# Designing an antibody against a TonB C-terminal domain protein

The target is a TonB C-terminal domain-containing protein from Rhodanobacteraceae. Its site combines a long loop bearing aspartates and nonpolar residues, a hydrophobic helix face, and a strand running into another loop.

Target sequence: MQASRVFRPLLLSALVLAAPAWAQNLRKVDPEHLPQYWVMIKQSVDVDIPNSGVNLDKPGCAAISYTIGTDGVPRDLKIEKVVPPGDLGQVALSAVKNFRYGPTLANRINEPVRTYYVVPFNAPPGPDGQRQVMAPCRLTGYGTP

Starting antibody Fv: VH: QVQLTESGPGLVAPSQSLSITCTVSGFSDKFNRDHWVRQPPGKGLEWLVVITSSGSTAYNSALKSRLSISKDNSKSQVFLKMNSLQTDDTAMYYCARTFLNHYWGQGTTLTVSS VL: DIELTQSPATLSVTPGDSVSLSCRASQSVKRYLHWYQQKSHESPRLLIKYASILDSGIPSRFSGSGSGTDFTLSINSVETEDFGMYFCQQSRDLKLTFGGGTKLEIK

Predicted structure:
């Protein structure tokens, strides 16, 4: 019965054991709902500034998407939006890579999630100023009630 | 534009305490750092203390026992307190806001004299 | 602490000359090095941020270069308003440190 020996589909089981890599079913969670899974415990102090320095002094935003791994570390970071065009995206990317997260009590399995963060720059004071500056960088496809 | 304005007592007797206020107006970044820096007459700049947007602080180790920093976000104010003033604390006191862009106030003079 | 050493201590020049000021860090500050001008009884005025980026409103005769530990501020064709003190400042750490300054004075 050669098929059962081929069923050392331990290869198939190895494929199943690649379930962490199979976290391709990553839950997408917007920033409003992220605190149900992960809480930020450390923020960036450190950023990278490109030599060109384009639009660093302009009101603007950047949206950075990333996966929070089981260890609470951001990975697979991408610049999704930058308003206005320029170097604010790279600055935001470098800041977000230094974020660290701890799981909530309800997140007992340390479930990895895909999320994003909108970094405001040069926003007017008050809640309306920050909201207006951040609005162009809101992403769709992350909220699943 | 970001503007920083310091206000303080001007003249203080030795052994007294300094309280100075920095009022910040204009745009801000999420990761701002607010510093106090002083400059004695004819000398260089001396960093004193920082408070971050999250409320974390760091102090000049030589002065730490005499310094405190706090802030009131509702008034956009940052406060420096310095105890046990001596004549060599006479200086211009600046607040500064850093991160992506760097802003300085005009400074306020402190004279410590009997 | 990151120590910044500026040289020379004094530059005596005639308006129209071009000059370079040096700042050396005791350890790498990457590009977190900023240049300021300070005139008597005034607050520091930011000229160059992140080694080479001109601050808004600063004349193009100012330029900065360098990374890591060695940095240069250049003034092309010094004008009479440029005389005063020049400081470098690092922001690699939360604690800021400052160079001792270079005095630019009329010859």
């Amino acid at each position: 019965m050669q098929a059962s020996r081929v069923f050392r589909p331990l290869l198939l089981s190895a494929l199943v054991l690649a379930a962490p890599a199979w976290a391709q079913n990553l839950r997408k969670v917007d920033p409003e709902h992220l605190p149900q899974y992960w809480v930020m415990i450390k923020q960036s102090v450190d950023v990278d500034i490109p030599n060109s320095g384009v639009n660093l002094d302009k009101p603007g935003c950047a949206a950075i998407s990333y996966t929070i791994g089981t260890d609470g570390v951001p990975r697979d970071l991408k610049i999704e939006k930058v308003v206005p065009p320029g170097d604010l995206g790279q600055v935001a990317l470098s800041a977000v890579k230094n974020f660290r997260y701890g799981p909530t009590l309800a997140n007992r399995i340390n479930e990895p999630v895909r999320t994003y963060y909108v970094v405001p720059f040069n926003a007017p004071p008050g809640p309306d100023g920050q909201r207006q500056v951040m609005a162009p960088c809101r992403l769709t496809g992350y909220g699943t009630p | 534009q970001v503007q920083l304005t310091e206000s303080g007592p001007g003249l203080v007797a030795p052994s007294q305490s300094l309280s100075i206020t920095c009022t910040v107006s204009g745009f801000s970044d999420k990761f701002n750092r607010d510093h106090w820096v002083r400059q004695p007459p004819g000398k260089g700049l001396e960093w004193l203390v920082v408070i971050t947007s999250s409320g974390s602080t760091a102090y000049n180790s030589a002065l730490k026992s005499r310094l405190s920093i706090s802030k009131d976000n509702s008034k956009s104010q940052v406060f420096l307190k310095m105890n046990s003033l001596q004549t060599d604390d006479t200086a211009m006191y600046y607040c500064a806001r850093t991160f992506l862009n760097h802003y300085w106030g005009q400074g306020t003079t402190l004279t410590v004299s009997s | 602490d990151i120590e910044l050493t500026q040289s020379p201590a004094t530059l005596s020049v005639t308006p129209g000359d071009s000059v370079s000021l040096s700042c050396r860090a005791s350890q790498s500050v990457k590009r977190y090095l900023h240049w300021y001008q300070q005139k008597s009884h005034e607050s520091p005025r930011l000229l160059i941020k992140y080694a080479s980026i001109l601050d808004s409103g600063i004349p193009s005769r100012f330029s900065g270069s360098g990374s890591g530990t060695d940095f240069t501020l250049s003034i092309n064709s010094v004008e009479t308003e440029d005389f005063g003190m020049y400081f470098c400042q690092q922001s690699r750490d939360l604690k800021l440190t400052f160079g001792g300054g270079t005095k630019l004075e009329i010859k």

All structures and binding outcomes here are computed rather than measured. Numbering is sequential along each chain; binder residues are marked VH or VL, and unmarked residues are the target's. Each trial is compared with the parent sequence, the best design so far.

## The VH loops and their VL neighbors

Problem: VH Phe27 rests against Pro59 and Asn122 through Pro124, and VH Tyr103 grazes Asn122. VL Tyr32 hydrogen-bonds to Asp46 and Val47, while VL Tyr50 contacts Ile49. What does VH Phe27→Tyr/VH Tyr103→His/VL Tyr32→Gln/VL Tyr50→Ile do?

Solution: It comes out behind in the prediction. VL Ile50 keeps Ile49, but VH Tyr27 shifts toward Gln130 and VL Gln32 lacks the tyrosine's hydrogen bonds. No single edit can be blamed.

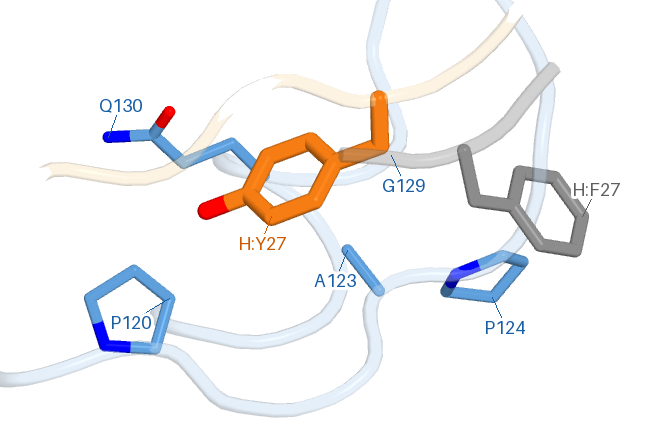
VH Phe27→Tyr near Ala123 and Gln130, with the old side chain (gray) overlaid on the new pose, the new one orange and the target blue. Each close-up shows one of several predicted models, with close polar atoms joined by dashes; the description keeps to bonds found in a majority of the models.

Problem: VH Lys30 contacts Tyr117 and Pro120, and VH Phe99 contacts Val47. VH Asn101 and VH Tyr103 both brush Asn122. How does VH Lys30→Asn/Phe99→Leu/Asn101→His/Tyr103→Phe fare?

Solution: The calculation disfavors it. VH His101 gains a hydrogen bond to Asn122, but lost packing on Tyr117, Pro124, Leu56 and target Phe99 may outweigh that.

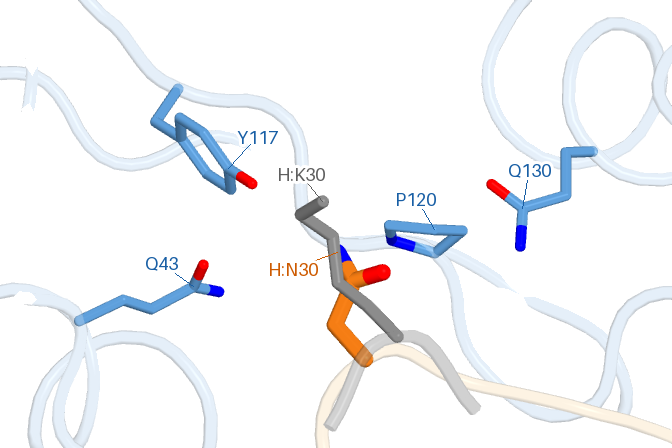
VH Lys30→Asn beside Tyr117 and Pro120.

Problem: VH Asp29 hydrogen-bonds to the Asn122 backbone. What follows from VH Asp29→Lys?

Solution: The edit is predicted to be severely damaging, and no reliable pose emerges. Lysine is longer and cannot accept a hydrogen bond, so it probably breaks this anchor.

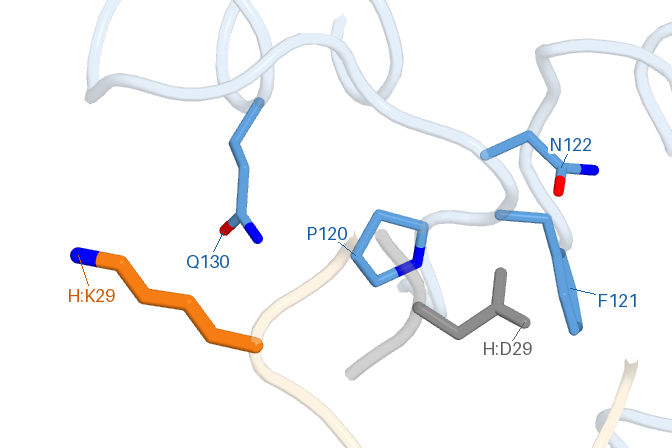
VH Asp29→Lys overlaid on the parent pose, near Phe121 and Asn122.

Problem: VL Tyr50 lies against Ile49. What happens with VL Tyr50→Gln?

Solution: This is expected to be a much weaker binder, and its placement is uncertain. A polar amide likely covers Ile49 poorly compared with a ring.

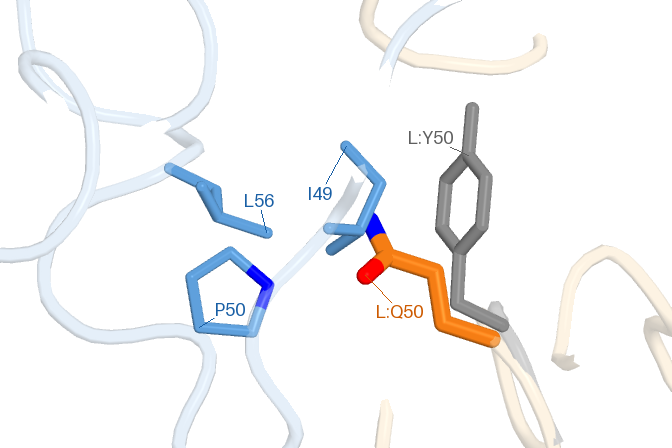
VL Tyr50→Gln overlaid on the parent pose, near Ile49 and Leu56.

Problem: What about a charge at that same Ile49 contact, with VL Tyr50→Glu?

Solution: It falls far behind in the prediction, again without a dependable pose. Since isoleucine kept the contact earlier, this spot seems to need nonpolar surface.

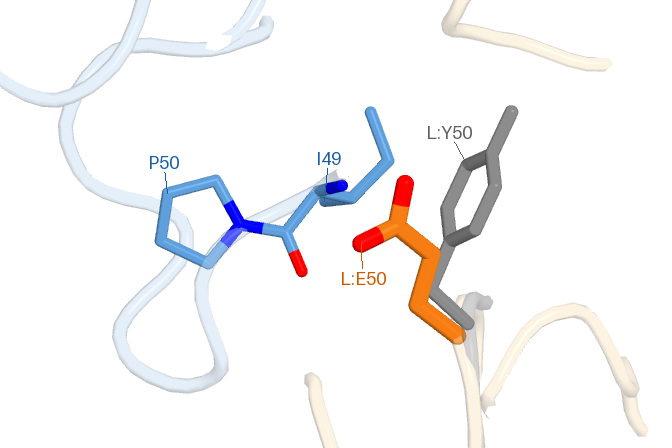
VL Tyr50→Glu overlaid on the parent pose, near Ile49 and Pro50.

Problem: VH Ser28 pairs backbone to backbone with Asn122 and Ala123, and VH Leu100 nestles among Leu56, Val91 and Phe121. How does VH Ser28→Leu/Leu100→Met compare?

Solution: The pair is inferior by the score. VH Met100 adds Ile49, but VH Leu28 loses the Ala123 bond and VH Phe27 loses most of its packing. That disruption may be the cost, though neither edit is isolated.

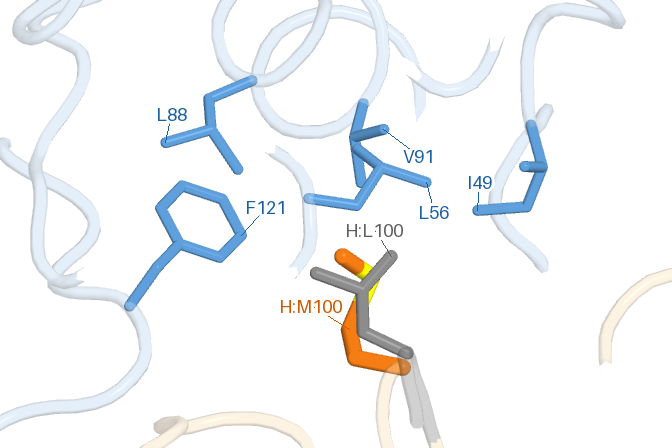
VH Leu100→Met among Ile49, Leu56, Val91 and Phe121.

Problem: VH Phe27 spans Pro59, Asn122, Ala123 and Pro124. What does VH Phe27→Val change?

Solution: A weaker binder is expected. Valine touches Gln130 instead, and neighboring hydrogen bonds to Asn122 and Ala123 disappear. The phenyl ring probably braces this loop.

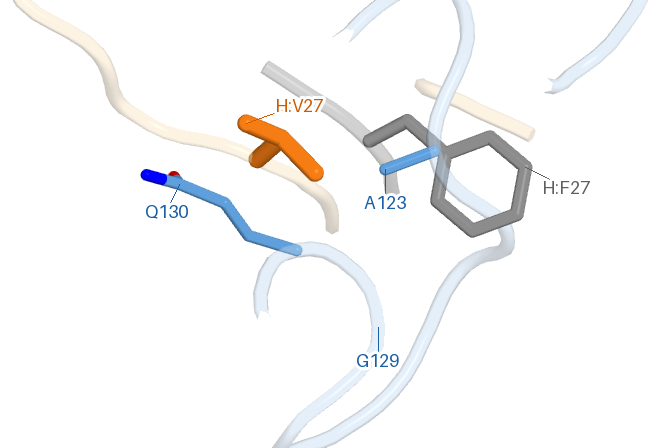
VH Phe27→Val near Ala123 and Gln130, with the old binder overlaid on the new pose.

Problem: VH Leu100 sits between Leu56, Val91 and Phe121. What is the effect of VH Leu100→Gly?

Solution: The calculation strongly disfavors it and finds no trustworthy pose. Removing the side chain likely leaves a hydrophobic hollow empty and loosens the loop.

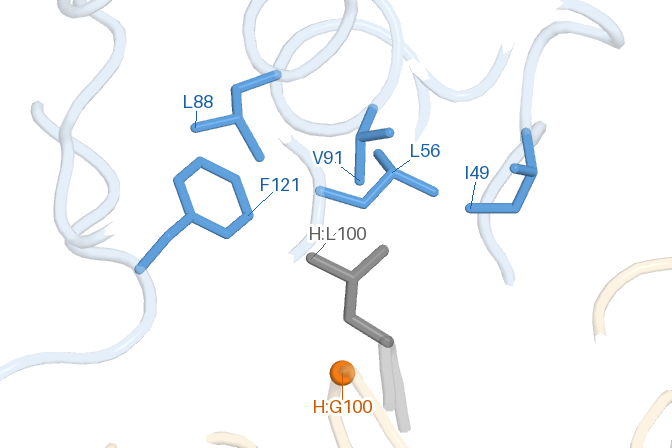
VH Leu100→Gly overlaid on the parent pose, near Leu56, Val91 and Phe121.

## Along the target's exposed backbone

Problem: VH Asp29 bonds to the Asn122 backbone, while VH Ser54 has no lasting contact. How does VH Asp29→Asn/Ser54→Asp fare?

Solution: It comes out ahead in the prediction and becomes the parent sequence. VH Asn29 keeps the backbone bond and adds another to Asn122, plausibly because an amide both donates and accepts. VH Asp54 grazes Gln43 and VH Phe31 gains Val45, so the credit cannot be divided.

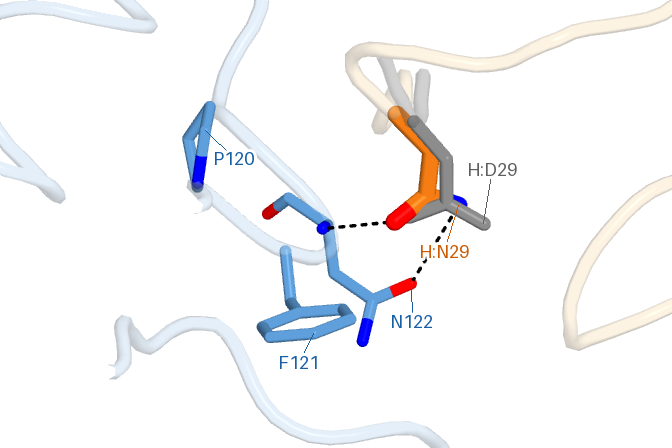
VH Asp29→Asn beside Phe121 and Asn122.

Problem: In this parent sequence, VH Arg33 only brushes Val45. What does VH Arg33→His do?

Solution: It is predicted to be damaging. Histidine settles against Val45, but VH Asn29 loses its added bond, suggesting that the short ring shifts the loop.

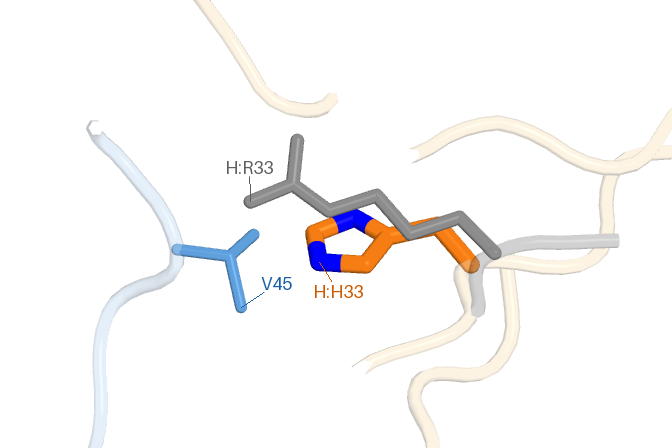
VH Arg33→His beside Val45.

Problem: VL Tyr32 hydrogen-bonds to Asp46 and the Val47 backbone, and leans on Val47. What comes of VL Tyr32→Lys?

Solution: The variant is expected to be a stronger binder and is carried forward. Lysine retains the backbone bond and forms a salt bridge with Asp46, which probably more than repays the lost packing.

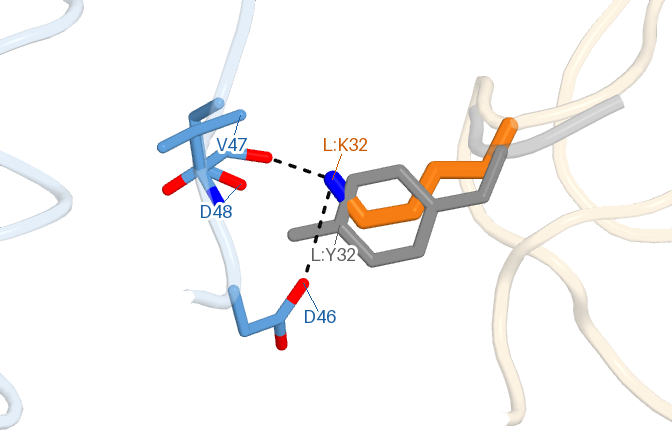
VL Tyr32→Lys near Asp46, Val47 and Asp48.

Problem: VH Ser28 pairs with the backbone of Asn122 and Ala123. What about VH Ser28→Thr?

Solution: The edit is predicted to be tolerated, with no real gain, and is not kept. Both bonds persist, consistent with their using only main-chain atoms.

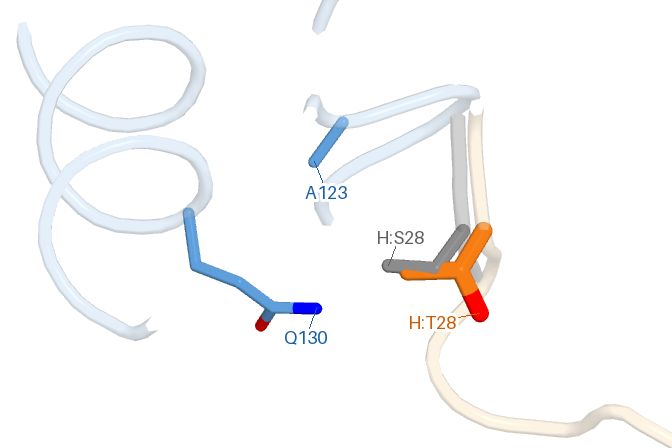
VH Ser28→Thr near Ala123 and Gln130.

Problem: Alongside that VH Ser28 pairing, VH Lys30 now contacts Pro120, VH Arg33 bonds to the Val45 backbone, and VL Asp55 has no stable partner. How does VH Ser28→Thr/VH Lys30→Met/VH Arg33→Lys/VL Asp55→Asn compare?

Solution: The set is superior by the score and becomes the parent sequence. VH Met30 covers Tyr117 and Pro120, VH Lys33 both bonds to and rests on Val45, and VH Asn101 trades a Leu56 backbone bond for one to Asp57. Better nonpolar packing may explain the gain, but only the neutral threonine edit has been tried alone.

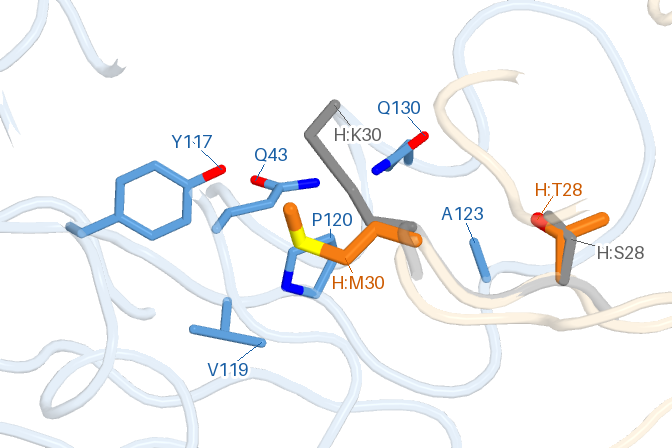
VH Lys30→Met/Ser28→Thr near Tyr117, Pro120 and Ala123.

## Around the rim

Problem: VH Thr28 pairs with Asn122 and Ala123, and VL Ser52 skims Asn51. VL Lys30 and VL Lys49 form salt bridges with Asp48 and Asp57, respectively. What does VH Thr28→Lys/VL Lys30→Gln/VL Lys49→Asn/VL Ser52→Asp do?

Solution: It is disfavored by the calculation. The backbone pairing survives, but both salt bridges vanish, as does the bond from VH Asn101 to Asp57. Lost charge pairing is the likeliest cause.

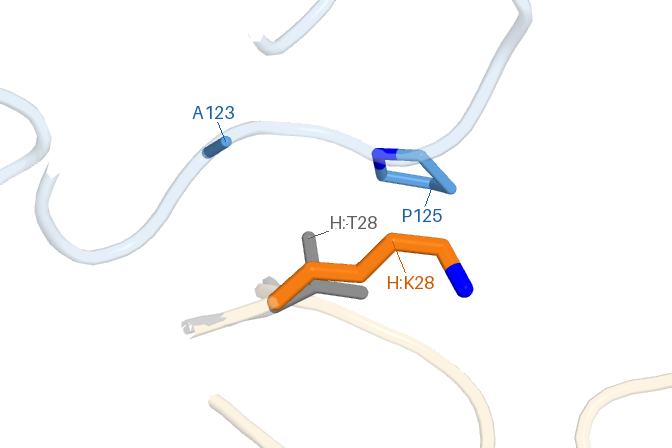
VH Thr28→Lys near Ala123 and Pro125.

Problem: VL Asp93 makes no persistent target contact. How does VL Asp93→Asn fare?

Solution: It comes out level in the prediction and is not adopted. Asparagine finds no partner either.

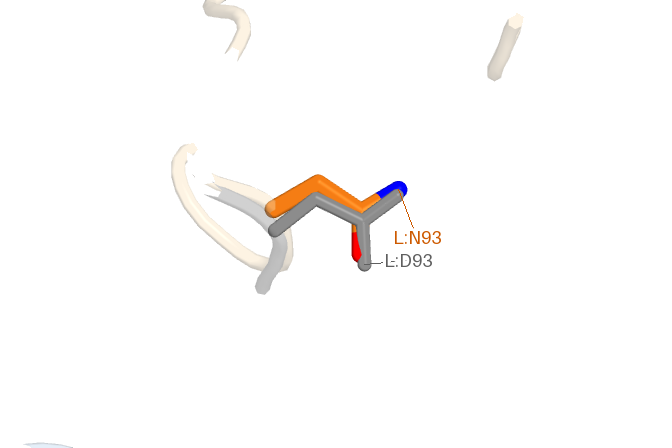
VL Asp93→Asn, with no target residue close enough to draw.

Problem: Neither VH Ser53 nor VH Ser56 steadily touches the target. What follows from VH Ser53→Lys/Ser56→Ile?

Solution: The calculation has no clear preference, so the parent sequence stays. VH Lys53 merely grazes Gln130, probably too lightly to matter.

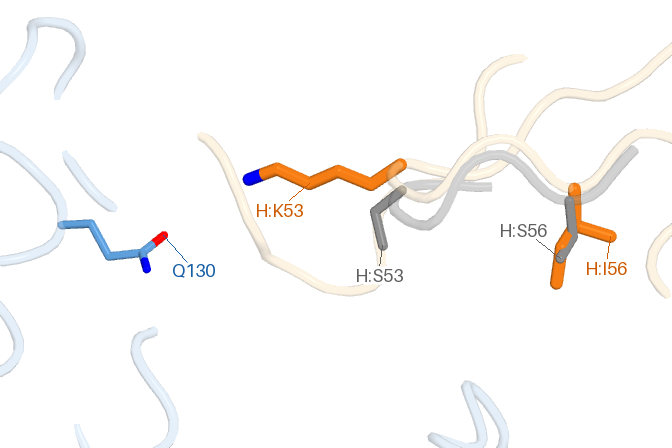
VH Ser53→Lys/Ser56→Ile with Gln130.

Problem: What does VH Ser56→Ile do alone, at a position without a regular partner?

Solution: It is about equal by the score and is not retained. Isoleucine also makes no lasting contact, which likely explains the tie.

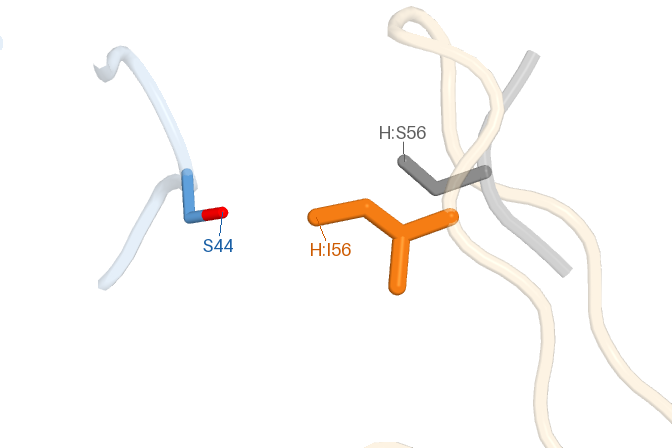
VH Ser56→Ile with Ser44.

## What this target wants from a binder

The best design carries VH Ser28→Thr/Asp29→Asn/Lys30→Met/Arg33→Lys/Ser54→Asp and VL Tyr32→Lys/Asp55→Asn. It comes out far ahead of the start in the prediction, with a confidently modelled interface.

Final design: VH: QVQLTESGPGLVAPSQSLSITCTVSGFTNMFNKDHWVRQPPGKGLEWLVVITSDGSTAYNSALKSRLSISKDNSKSQVFLKMNSLQTDDTAMYYCARTFLNHYWGQGTTLTVSS VL: DIELTQSPATLSVTPGDSVSLSCRASQSVKRKLHWYQQKSHESPRLLIKYASILNSGIPSRFSGSGSGTDFTLSINSVETEDFGMYFCQQSRDLKLTFGGGTKLEIK

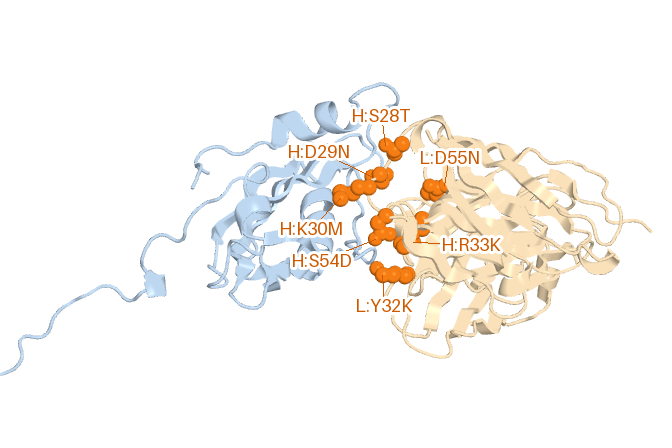
The final complex, with the target pale blue, the binder pale orange and side chains changed from the start as orange spheres.

The predictions favor nonpolar anchors: phenylalanine at VH 27 against Pro59 and Pro124, leucine at VH 100 against Val91 and Phe121, and tyrosine at VL 50 over Ile49. Serine or threonine suits the backbone pairing at VH 28. Asparagine at VH 29, methionine at VH 30 and lysine at VH 33 are also favored, though only as parts of combined edits.

The target's aspartates appear to want positive partners: VL Lys32 and VL Arg92 for Asp46, VL Lys30 for Asp48, and VL Lys49 for Asp57.

The calculations argue against shrinking VH 27 or VH 100, placing glutamine or glutamate at VL 50, and introducing lysine at VH 29 or histidine at VH 33. Removing the VL salt bridges is probably costly too, while the edits tried at VH 53, VH 56 and VL 93 make little predicted difference.